The site on this target, an HNH endonuclease from Kocuria, posed a mixed chemical problem. Charged side chains lay among small hydrophobic patches, and loops exposed backbone groups that a binder could hardly bury without offering hydrogen bonds in return.

Target sequence: MAGFTMATRRLILERDGATCVLCGKPYRPAFDSIHHRQARGMGGSKDPATNGAANGIVLCGSGTTGHHGWVESHRAEALALGLLVSRHGRQRPDEVPVSFDGGRTWIYLADDGSRLTTERKAS

Starting antibody Fv: VH: EVQLVESGGGVVQPGGSLRLSCAASGFTLDDYPMSWIRQAPGKGLEWVSGIFRNSDDTYYRDSVKGRFTISRDNSRKTLYLQMNSLRAEDTAVYYCARQGDPVLGNNGFAYWGQGTTVTVSS VL: DIVMTQTPLSLPVTPGEPASISCRSNQDSGDEYRLLIIEWYLQKPGQSPRLLIYKNSNRLSGVPDRFSGSGAGTDFTLRISRVEAEDVGVYYCMQSSDLPYTFGQGTKVDIK

This is the structural model for those sequences.
Amino acid sequence: MAGFTMATRRLILERDGATCVLCGKPYRPAFDSIHHRQARGMGGSKDPATNGAANGIVLCGSGTTGHHGWVESHRAEALALGLLVSRHGRQRPDEVPVSFDGGRTWIYLADDGSRLTTERKAS
Amino acid sequence: EVQLVESGGGVVQPGGSLRLSCAASGFTLDDYPMSWIRQAPGKGLEWVSGIFRNSDDTYYRDSVKGRFTISRDNSRKTLYLQMNSLRAEDTAVYYCARQGDPVLGNNGFAYWGQGTTVTVSS
Amino acid sequence: DIVMTQTPLSLPVTPGEPASISCRSNQDSGDEYRLLIIEWYLQKPGQSPRLLIYKNSNRLSGVPDRFSGSGAGTDFTLRISRVEAEDVGVYYCMQSSDLPYTFGQGTKVDIK
């Protein structure tokens, strides 16, 4: 997939157990997505934050199907949950918390492929 | 603490039906993928069916598709396996299992019940 | 379906010595679009299975550090650095990368 290196794609897949973060179904390469939380912009991006593992999440479906399709058709809700990260602010993906359970729990994603709870990040 | 307790096993003739139940405690049932996994006498582990979180999507191994139905009732905190048209080869201990913490990306079945025995014989 | 093949199927051990169990997939997981994710379980006699290792090499909390998982692509290994008597039982690998989830045949570890 354009934007992430093969090494970064493997970090994201390993972090997410090669499953959709919203439903837990196994990732199918031909049908599912490694989604950019913050859009890459026209012509791709060389910005390390856009190409880092904190910017990627595994979602079932494509831009019109599955949970990937849901994120794209519910942009306001997805932004509120950190599943999308605005390009137009100064926010970086590793600084925007994300919830995979509708806002009940929150984590940060790191470019080294780790997930950090809000409690651990604060300390 | 997370606990899973299966019930509903028994002896049944070929072509019969049973409904297995898995009483779950210590977690919200809909928040985790869950599965039924079976073990025939003297044999290894075999995944039978699973249900995923946030979508109620269900999946079955081919040999049980059309005969078995997995479901859950979050208000009763119970996972079910309805087994119809039972065959001798369905004889096994059936385990209810929950996958690990999604925060860790853990697909492994971190929690298992003690199992319930289904015997299909004439 | 992904077939997982374990070797050996029977592994007699002496306490204090290392042991290794191999798990091999019939499908290549090395391409950039699919990653094979493996779990390891121990089933002691008369008990339910217990998860030891998830995502190839991550030890579950409470599992002794003598257990380690390694491997990539199609070949994976569970290693016990120093076998103890309580480690007797049947070990299973499972792939969780595609449905249906599939287990290896099991490796029976027993004291010589």

Every structure and every effect on binding described here came from computation, with no experiment behind it. Residues are numbered sequentially along each chain. Each trial applied its swaps to the incumbent, the best design so far.

## Trial 1: CDR-H3 and CDR-L1

The swaps were heavy-chain Val103Tyr and Gly105Tyr, with light-chain Ile37Ser. The valine's backbone had hydrogen-bonded to target Arg115, the glycine had grazed the surface, and the isoleucine had rested on target Gly17 and Ala18.

The variant scored level with the incumbent, which stayed. Heavy-chain Tyr103 traded the bond for packing on target Thr105 and Thr117, the other tyrosine found no steady partner, and the serine only brushed target Gly17. Gains and losses may have cancelled.

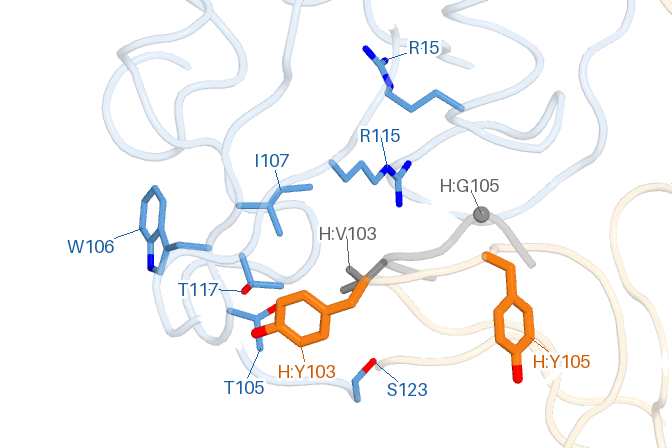
Heavy-chain Val103Tyr and Gly105Tyr near target Thr105, Arg115 and Thr117, with old side chains gray, new ones orange and target residues blue. Throughout, dashed lines are the polar contacts of just the one model drawn; only those that persist from model to model count as bonds in the text.

## Trial 2: CDR-H1 and CDR-L1

Heavy-chain Pro33Ser replaced a residue skimming target Cys23 and Gly24, and light-chain Arg34Asp one lying against target Pro29.

Predicted affinity was higher, and both swaps were carried forward. The serine hydrogen-bonded to the backbone of target Cys23, as a proline side chain cannot. The backbones of light-chain Asp34 and Tyr33 bonded to target Arg10. Removing a positive charge near that arginine may have helped, though neither swap was tested alone.

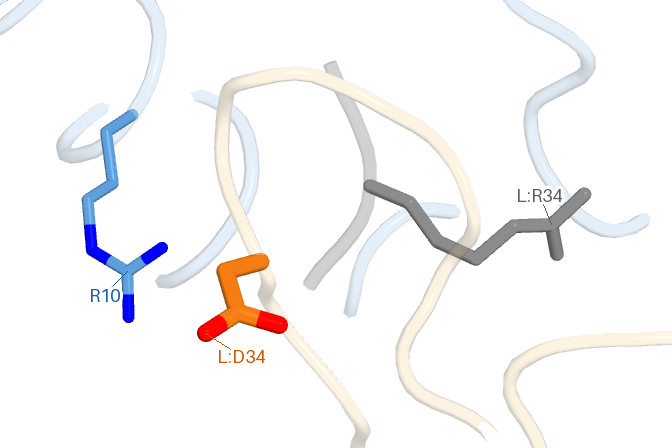
Light-chain Arg34Asp beside target Arg10.

## Trial 3: Neighbours in CDR-L1

Light-chain Glu32Pro and Tyr33Asp came next. The glutamate had touched target Met6, while the tyrosine had covered target Met6, Arg9, Arg10 and Leu13, hydrogen-bonding to both arginines.

The pair scored below the incumbent. The proline kept the methionine contact, and the aspartate gained a salt bridge to target Arg9 and a bond to target Tyr27. These perhaps could not repay the loss of a broad aromatic surface.

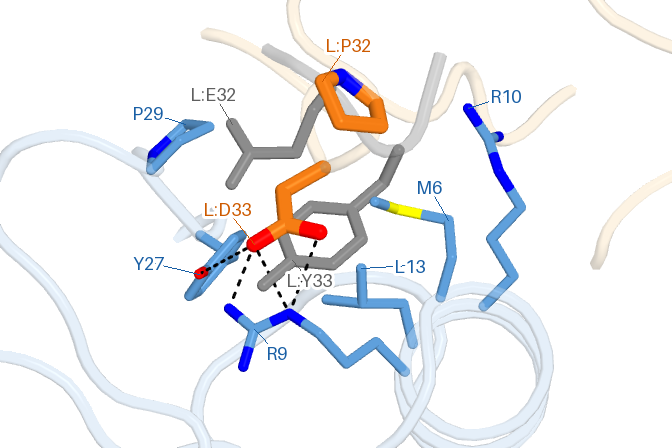
Light-chain Glu32Pro and Tyr33Asp among target Met6, Arg9, Arg10 and Tyr27.

## Trial 4: The tip of CDR-H3

Heavy-chain Leu104Phe and Gly105Pro altered two residues that had only brushed the target around its Arg115.

Together they were predicted to impair binding. The phenylalanine settled on target Arg115 and the proline on target Phe100, but heavy-chain Pro102 lost its backbone bond to that arginine. Added bulk or stiffness may have displaced the loop.

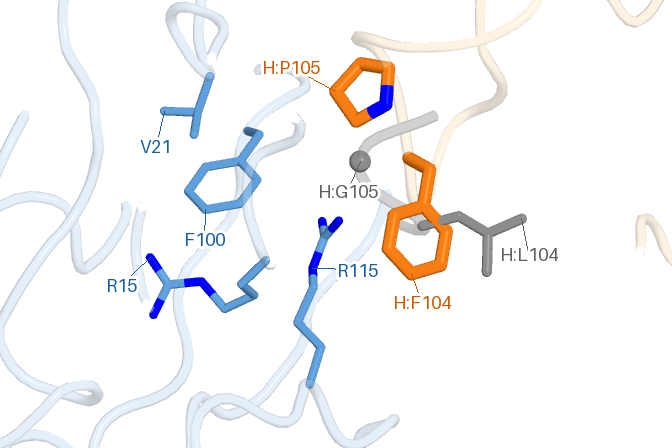
Heavy-chain Leu104Phe and Gly105Pro near target Phe100 and Arg115.

## Trial 5: Two aspartates and an alanine

Heavy-chain Val103Asp joined light-chain Tyr33Asp and Leu60Ala. The valine's side chain had packed on target Thr105 and Ile107, the tyrosine had covered the patch around target Arg10, and the leucine had no steady contact.

Predicted affinity was far lower. Heavy-chain Asp103 bonded to target Thr105 but sat near target Asp101, while light-chain Asp33 nearly lost touch and the alanine contacted nothing. Charge repulsion probably compounded the loss of the ring.

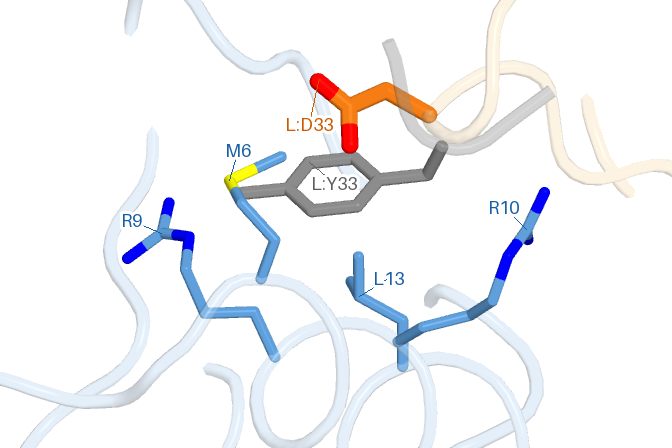
Light-chain Tyr33Asp beside target Met6, Arg9, Arg10 and Leu13.

## Trial 6: Two phenylalanines and an arginine

This trial combined heavy-chain Leu104Phe and Asn107Phe with light-chain Leu35Arg. The heavy-chain leucine had grazed target Arg115, the asparagine had bonded to the backbone of target Gly17, and the light-chain leucine had nestled against target Arg10, Leu13 and Glu14.

The variant scored far below the incumbent. Heavy-chain Phe104 found no partner, Phe107 met target Gly17 without a hydrogen bond, and the arginine exchanged packing for a salt bridge to target Glu14. Both exchanges plausibly cost more than they returned.

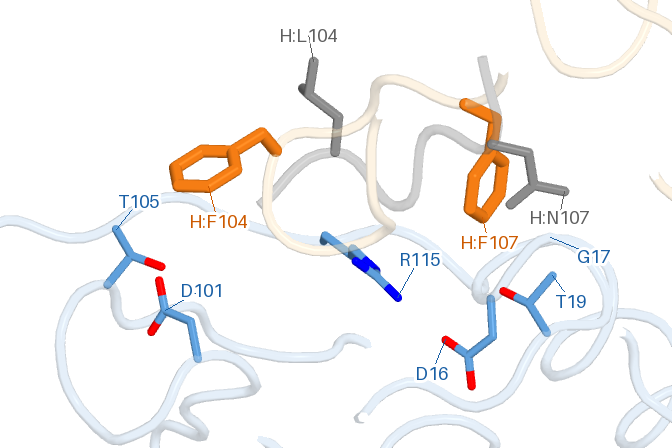
Heavy-chain Leu104Phe and Asn107Phe near target Gly17 and Arg115.

## Trial 7: CDR-H2 and CDR-L1

Heavy-chain Asp57Gly replaced the salt-bridge partner of target Lys25, and light-chain Leu35Asn the leucine against target Leu13.

Predicted affinity fell sharply. The pose shifted, the glycine made no steady contact, and the asparagine offered just a hydrogen bond to target Arg10. Losing a charge pair and hydrophobic packing together likely loosened the fit.

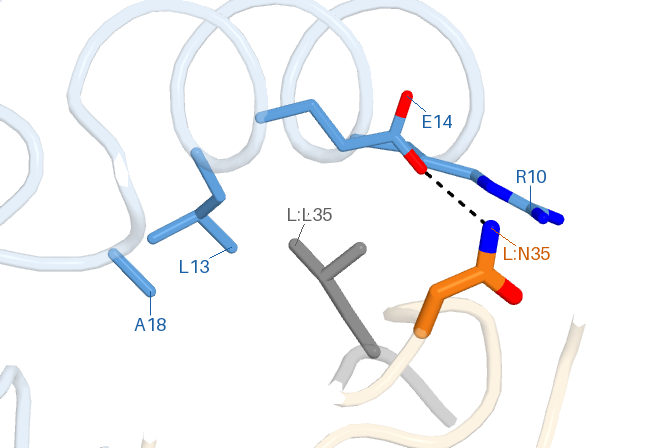
Light-chain Leu35Asn beside target Arg10, Leu13 and Glu14.

## Trial 8: Similar shapes

Heavy-chain Asn107Asp changed the residue bonded to target Gly17, and light-chain Leu35Ile the one touching target Arg10, Leu13 and Glu14.

The swaps were predicted to impair binding severely. The isoleucine retained the first two contacts, but the aspartate lost its hold. Unlike asparagine, a charged aspartate cannot donate a hydrogen bond to a backbone carbonyl, making it the likelier cause.

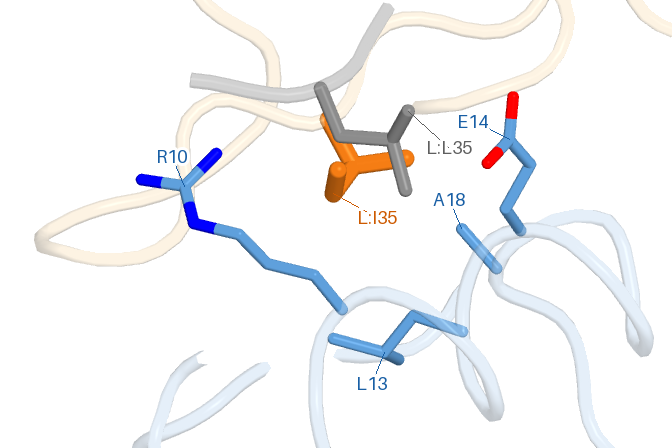
Light-chain Leu35Ile near target Arg10, Leu13 and Glu14.

## Trial 9: Neighbours in CDR-H2

Heavy-chain Arg53Val and Asn54Tyr accompanied light-chain Asp34Ser. The arginine had bonded to the backbone of target Val21 and Leu22, the asparagine to that of target Leu22, and the aspartate's backbone to target Arg10.

This variant scored far lower. No reliable pose emerged, so new contacts could not be read, though removing two backbone-binding side chains was a plausible cause.

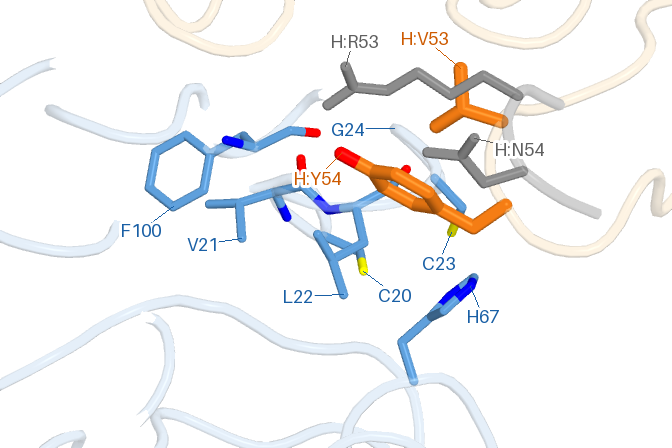
Heavy-chain Arg53Val and Asn54Tyr, laid onto the incumbent's pose near target Val21, Leu22 and Cys23.

## Trial 10: An amide and two glutamates

Heavy-chain Ser33Asn altered the partner of target Cys23, while light-chain Tyr33Glu and Asp34Glu altered two partners of target Arg10.

Predicted affinity was lower. The asparagine bonded to the backbone of target Gly24 instead. Light-chain Glu33 formed a salt bridge with target Arg9, and Glu34 merely grazed target Pro29. Again, an acid seemed a poor substitute for the ring.

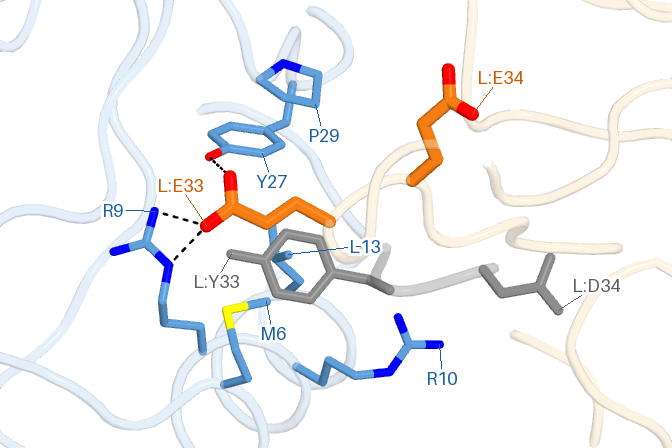
Light-chain Tyr33Glu and Asp34Glu near target Arg9, Arg10, Tyr27 and Pro29.

## Trial 11: Residues facing glycines

Heavy-chain Phe52Met replaced a ring lying on target Gly24 and Lys25, and light-chain Ile37His a residue on target Gly17.

The design scored well below the incumbent, a large drop. The histidine gained a bond to the backbone of target Gly17, but the methionine scarcely reached the surface. A flat ring probably suited this loop better than a flexible chain.

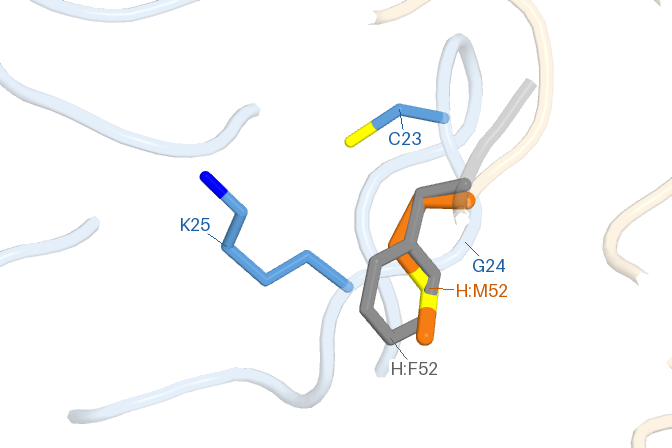
Heavy-chain Phe52Met beside target Cys23, Gly24 and Lys25.

## Trial 12: One carbon more, one fewer

Heavy-chain Val103Ile enlarged the residue on target Thr105 and Ile107, and light-chain Glu32Asp shortened the one on target Met6.

These were predicted to impair binding. The isoleucine kept its backbone bond and packed on target Phe100 and Ile107, while the aspartate slipped away from the methionine. Shorter reach may have mattered, but the contacts did not clearly explain the decline.

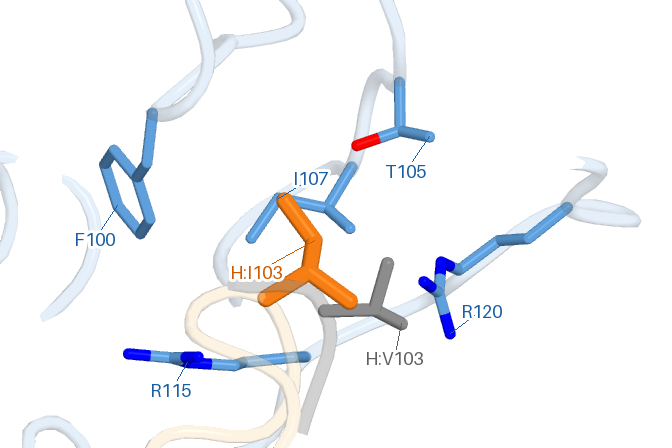
Heavy-chain Val103Ile among target Phe100, Thr105, Ile107 and Arg115.

## Trial 13: Across three loops

Heavy-chain Gly105Ala came with light-chain Leu35Ile and Asp98Asn. The glycine had skimmed target Asp16 and its neighbours, the leucine had touched target Arg10, Leu13 and Glu14, and the aspartate had grazed target Pro26.

The variant scored above the incumbent and replaced it, carrying all three swaps forward. The alanine packed on target Asp16, the isoleucine held target Arg10 and Leu13, and the asparagine remained peripheral. A methyl group may have filled a small gap, although credit could not be assigned. The isoleucine's presence here also pointed to heavy-chain Asn107Asp as the problem in trial 8.

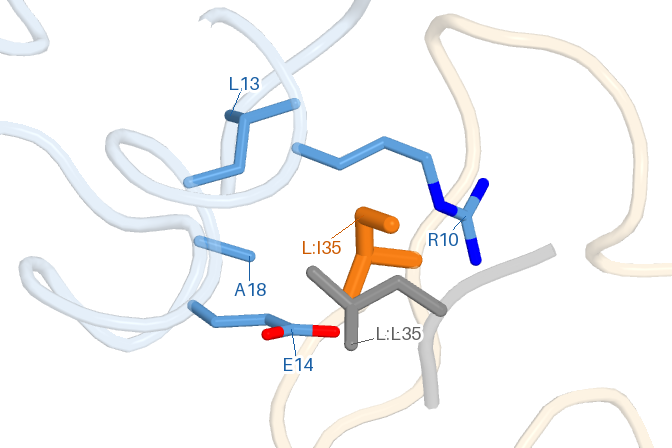
Light-chain Leu35Ile against target Arg10 and Leu13.

## Trial 14: Two heavy-chain tyrosines

Heavy-chain Arg53Tyr replaced the residue bonded along the backbone of target Val21 to Cys23, and heavy-chain Pro102Tyr one whose backbone bonded to target Arg115.

Predicted affinity was much lower, and the model could not place the antibody with confidence. Tyrosine probably could not reproduce arginine's several hydrogen bonds, though losing the proline may also have unsettled CDR-H3.

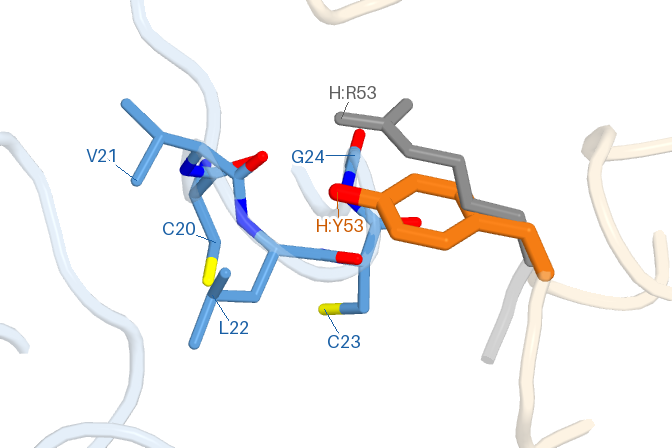
Heavy-chain Arg53Tyr, laid onto the incumbent's pose near target Val21, Leu22 and Cys23.

## Trial 15: CDR-H3 with CDR-L1

Heavy-chain Asn107Val joined light-chain Asp31Asn and Ile35Leu. The original asparagine had bonded to target Gly17, the aspartate had brushed target Arg10, and the isoleucine had rested on target Arg10 and Leu13.

The combination scored below the incumbent. Light-chain Asn31 reached target Tyr27 and Pro29, and the leucine regained target Glu14, but the valine made no steady contact. The missing backbone bond was again a likely cost.

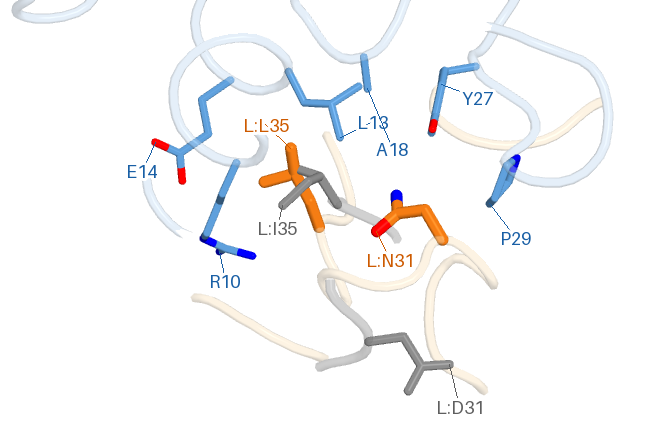
Light-chain Asp31Asn and Ile35Leu near target Leu13, Glu14, Tyr27 and Pro29.

## Trial 16: Two aromatic positions

Heavy-chain Phe52Tyr modified the ring covering target Gly24, Lys25 and Pro26, while light-chain Tyr101Asp replaced one at the edge of that stretch.

Predicted affinity was lower. The new tyrosine kept the same contacts and the aspartate had none. Poorly satisfied polar groups may have been responsible, but the contacts left the cause unclear.

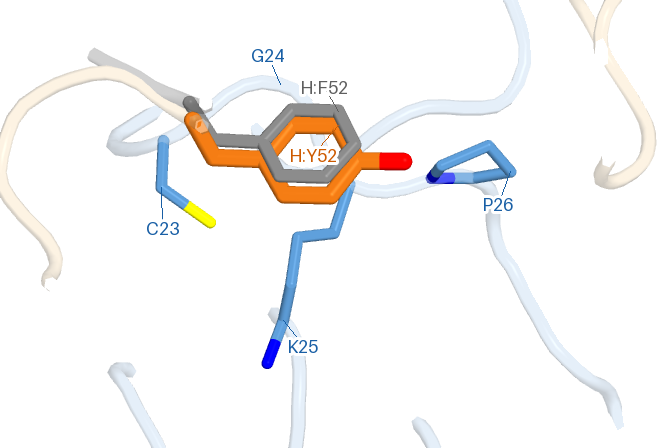
Heavy-chain Phe52Tyr over target Gly24, Lys25 and Pro26.

## Trial 17: Glycine, glutamate and methionine

Heavy-chain Arg53Gly and Pro102Glu were combined with light-chain Ile37Met. The old residues had engaged target Val21 to Cys23, Arg115 and Gly17, respectively.

The variant scored far below the incumbent and yielded no trustworthy pose. Every variant lacking heavy-chain Arg53 behaved this way, suggesting an anchoring role, though each carried other swaps.

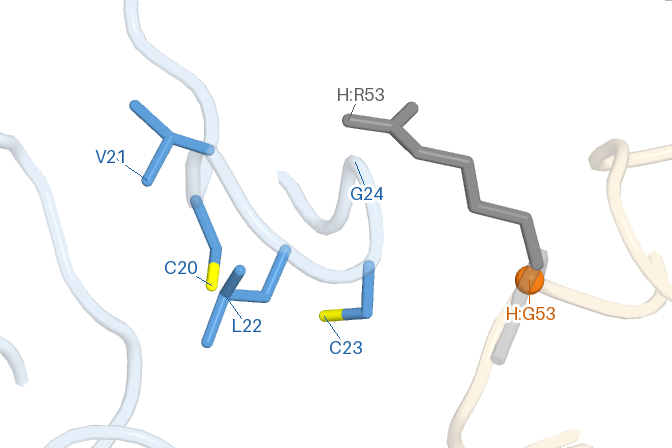
Heavy-chain Arg53Gly, laid onto the incumbent's pose beside target Val21, Leu22 and Cys23.

## What the predictions favored

The best design came from trial 13 and scored far above the start, with a confidently modelled interface. It carried heavy-chain Pro33Ser and Gly105Ala, plus light-chain Arg34Asp, Leu35Ile and Asp98Asn.

Final sequence: VH: EVQLVESGGGVVQPGGSLRLSCAASGFTLDDYSMSWIRQAPGKGLEWVSGIFRNSDDTYYRDSVKGRFTISRDNSRKTLYLQMNSLRAEDTAVYYCARQGDPVLANNGFAYWGQGTTVTVSS VL: DIVMTQTPLSLPVTPGEPASISCRSNQDSGDEYDILIIEWYLQKPGQSPRLLIYKNSNRLSGVPDRFSGSGAGTDFTLRISRVEAEDVGVYYCMQSSNLPYTFGQGTKVDIK

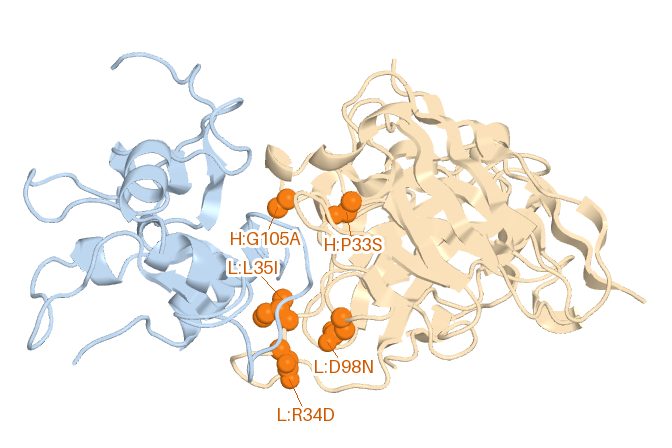
The final complex, with the target pale blue, the binder pale orange and side chains changed from the start as orange spheres.

The predictions favored hydrogen-bond donors facing the target's backbone: heavy-chain Arg53, Asn54 and Ser33 along target Val21 to Cys23, and heavy-chain Asn107 at target Gly17. Heavy-chain Asp31 and Asp57 paired with target Arg104 and Lys25, while the backbones of heavy-chain Pro102 and Val103 held target Arg115.

Around these bonds, the preferred packing came from aromatic rings at heavy-chain 52 and light-chain 33, a branched hydrophobic residue at light-chain 35, and a small one at heavy-chain 105. Although grouped swaps limited certainty, the predictions argued against removing the donors, placing an acid near target Asp101, or trading good packing for a new salt bridge.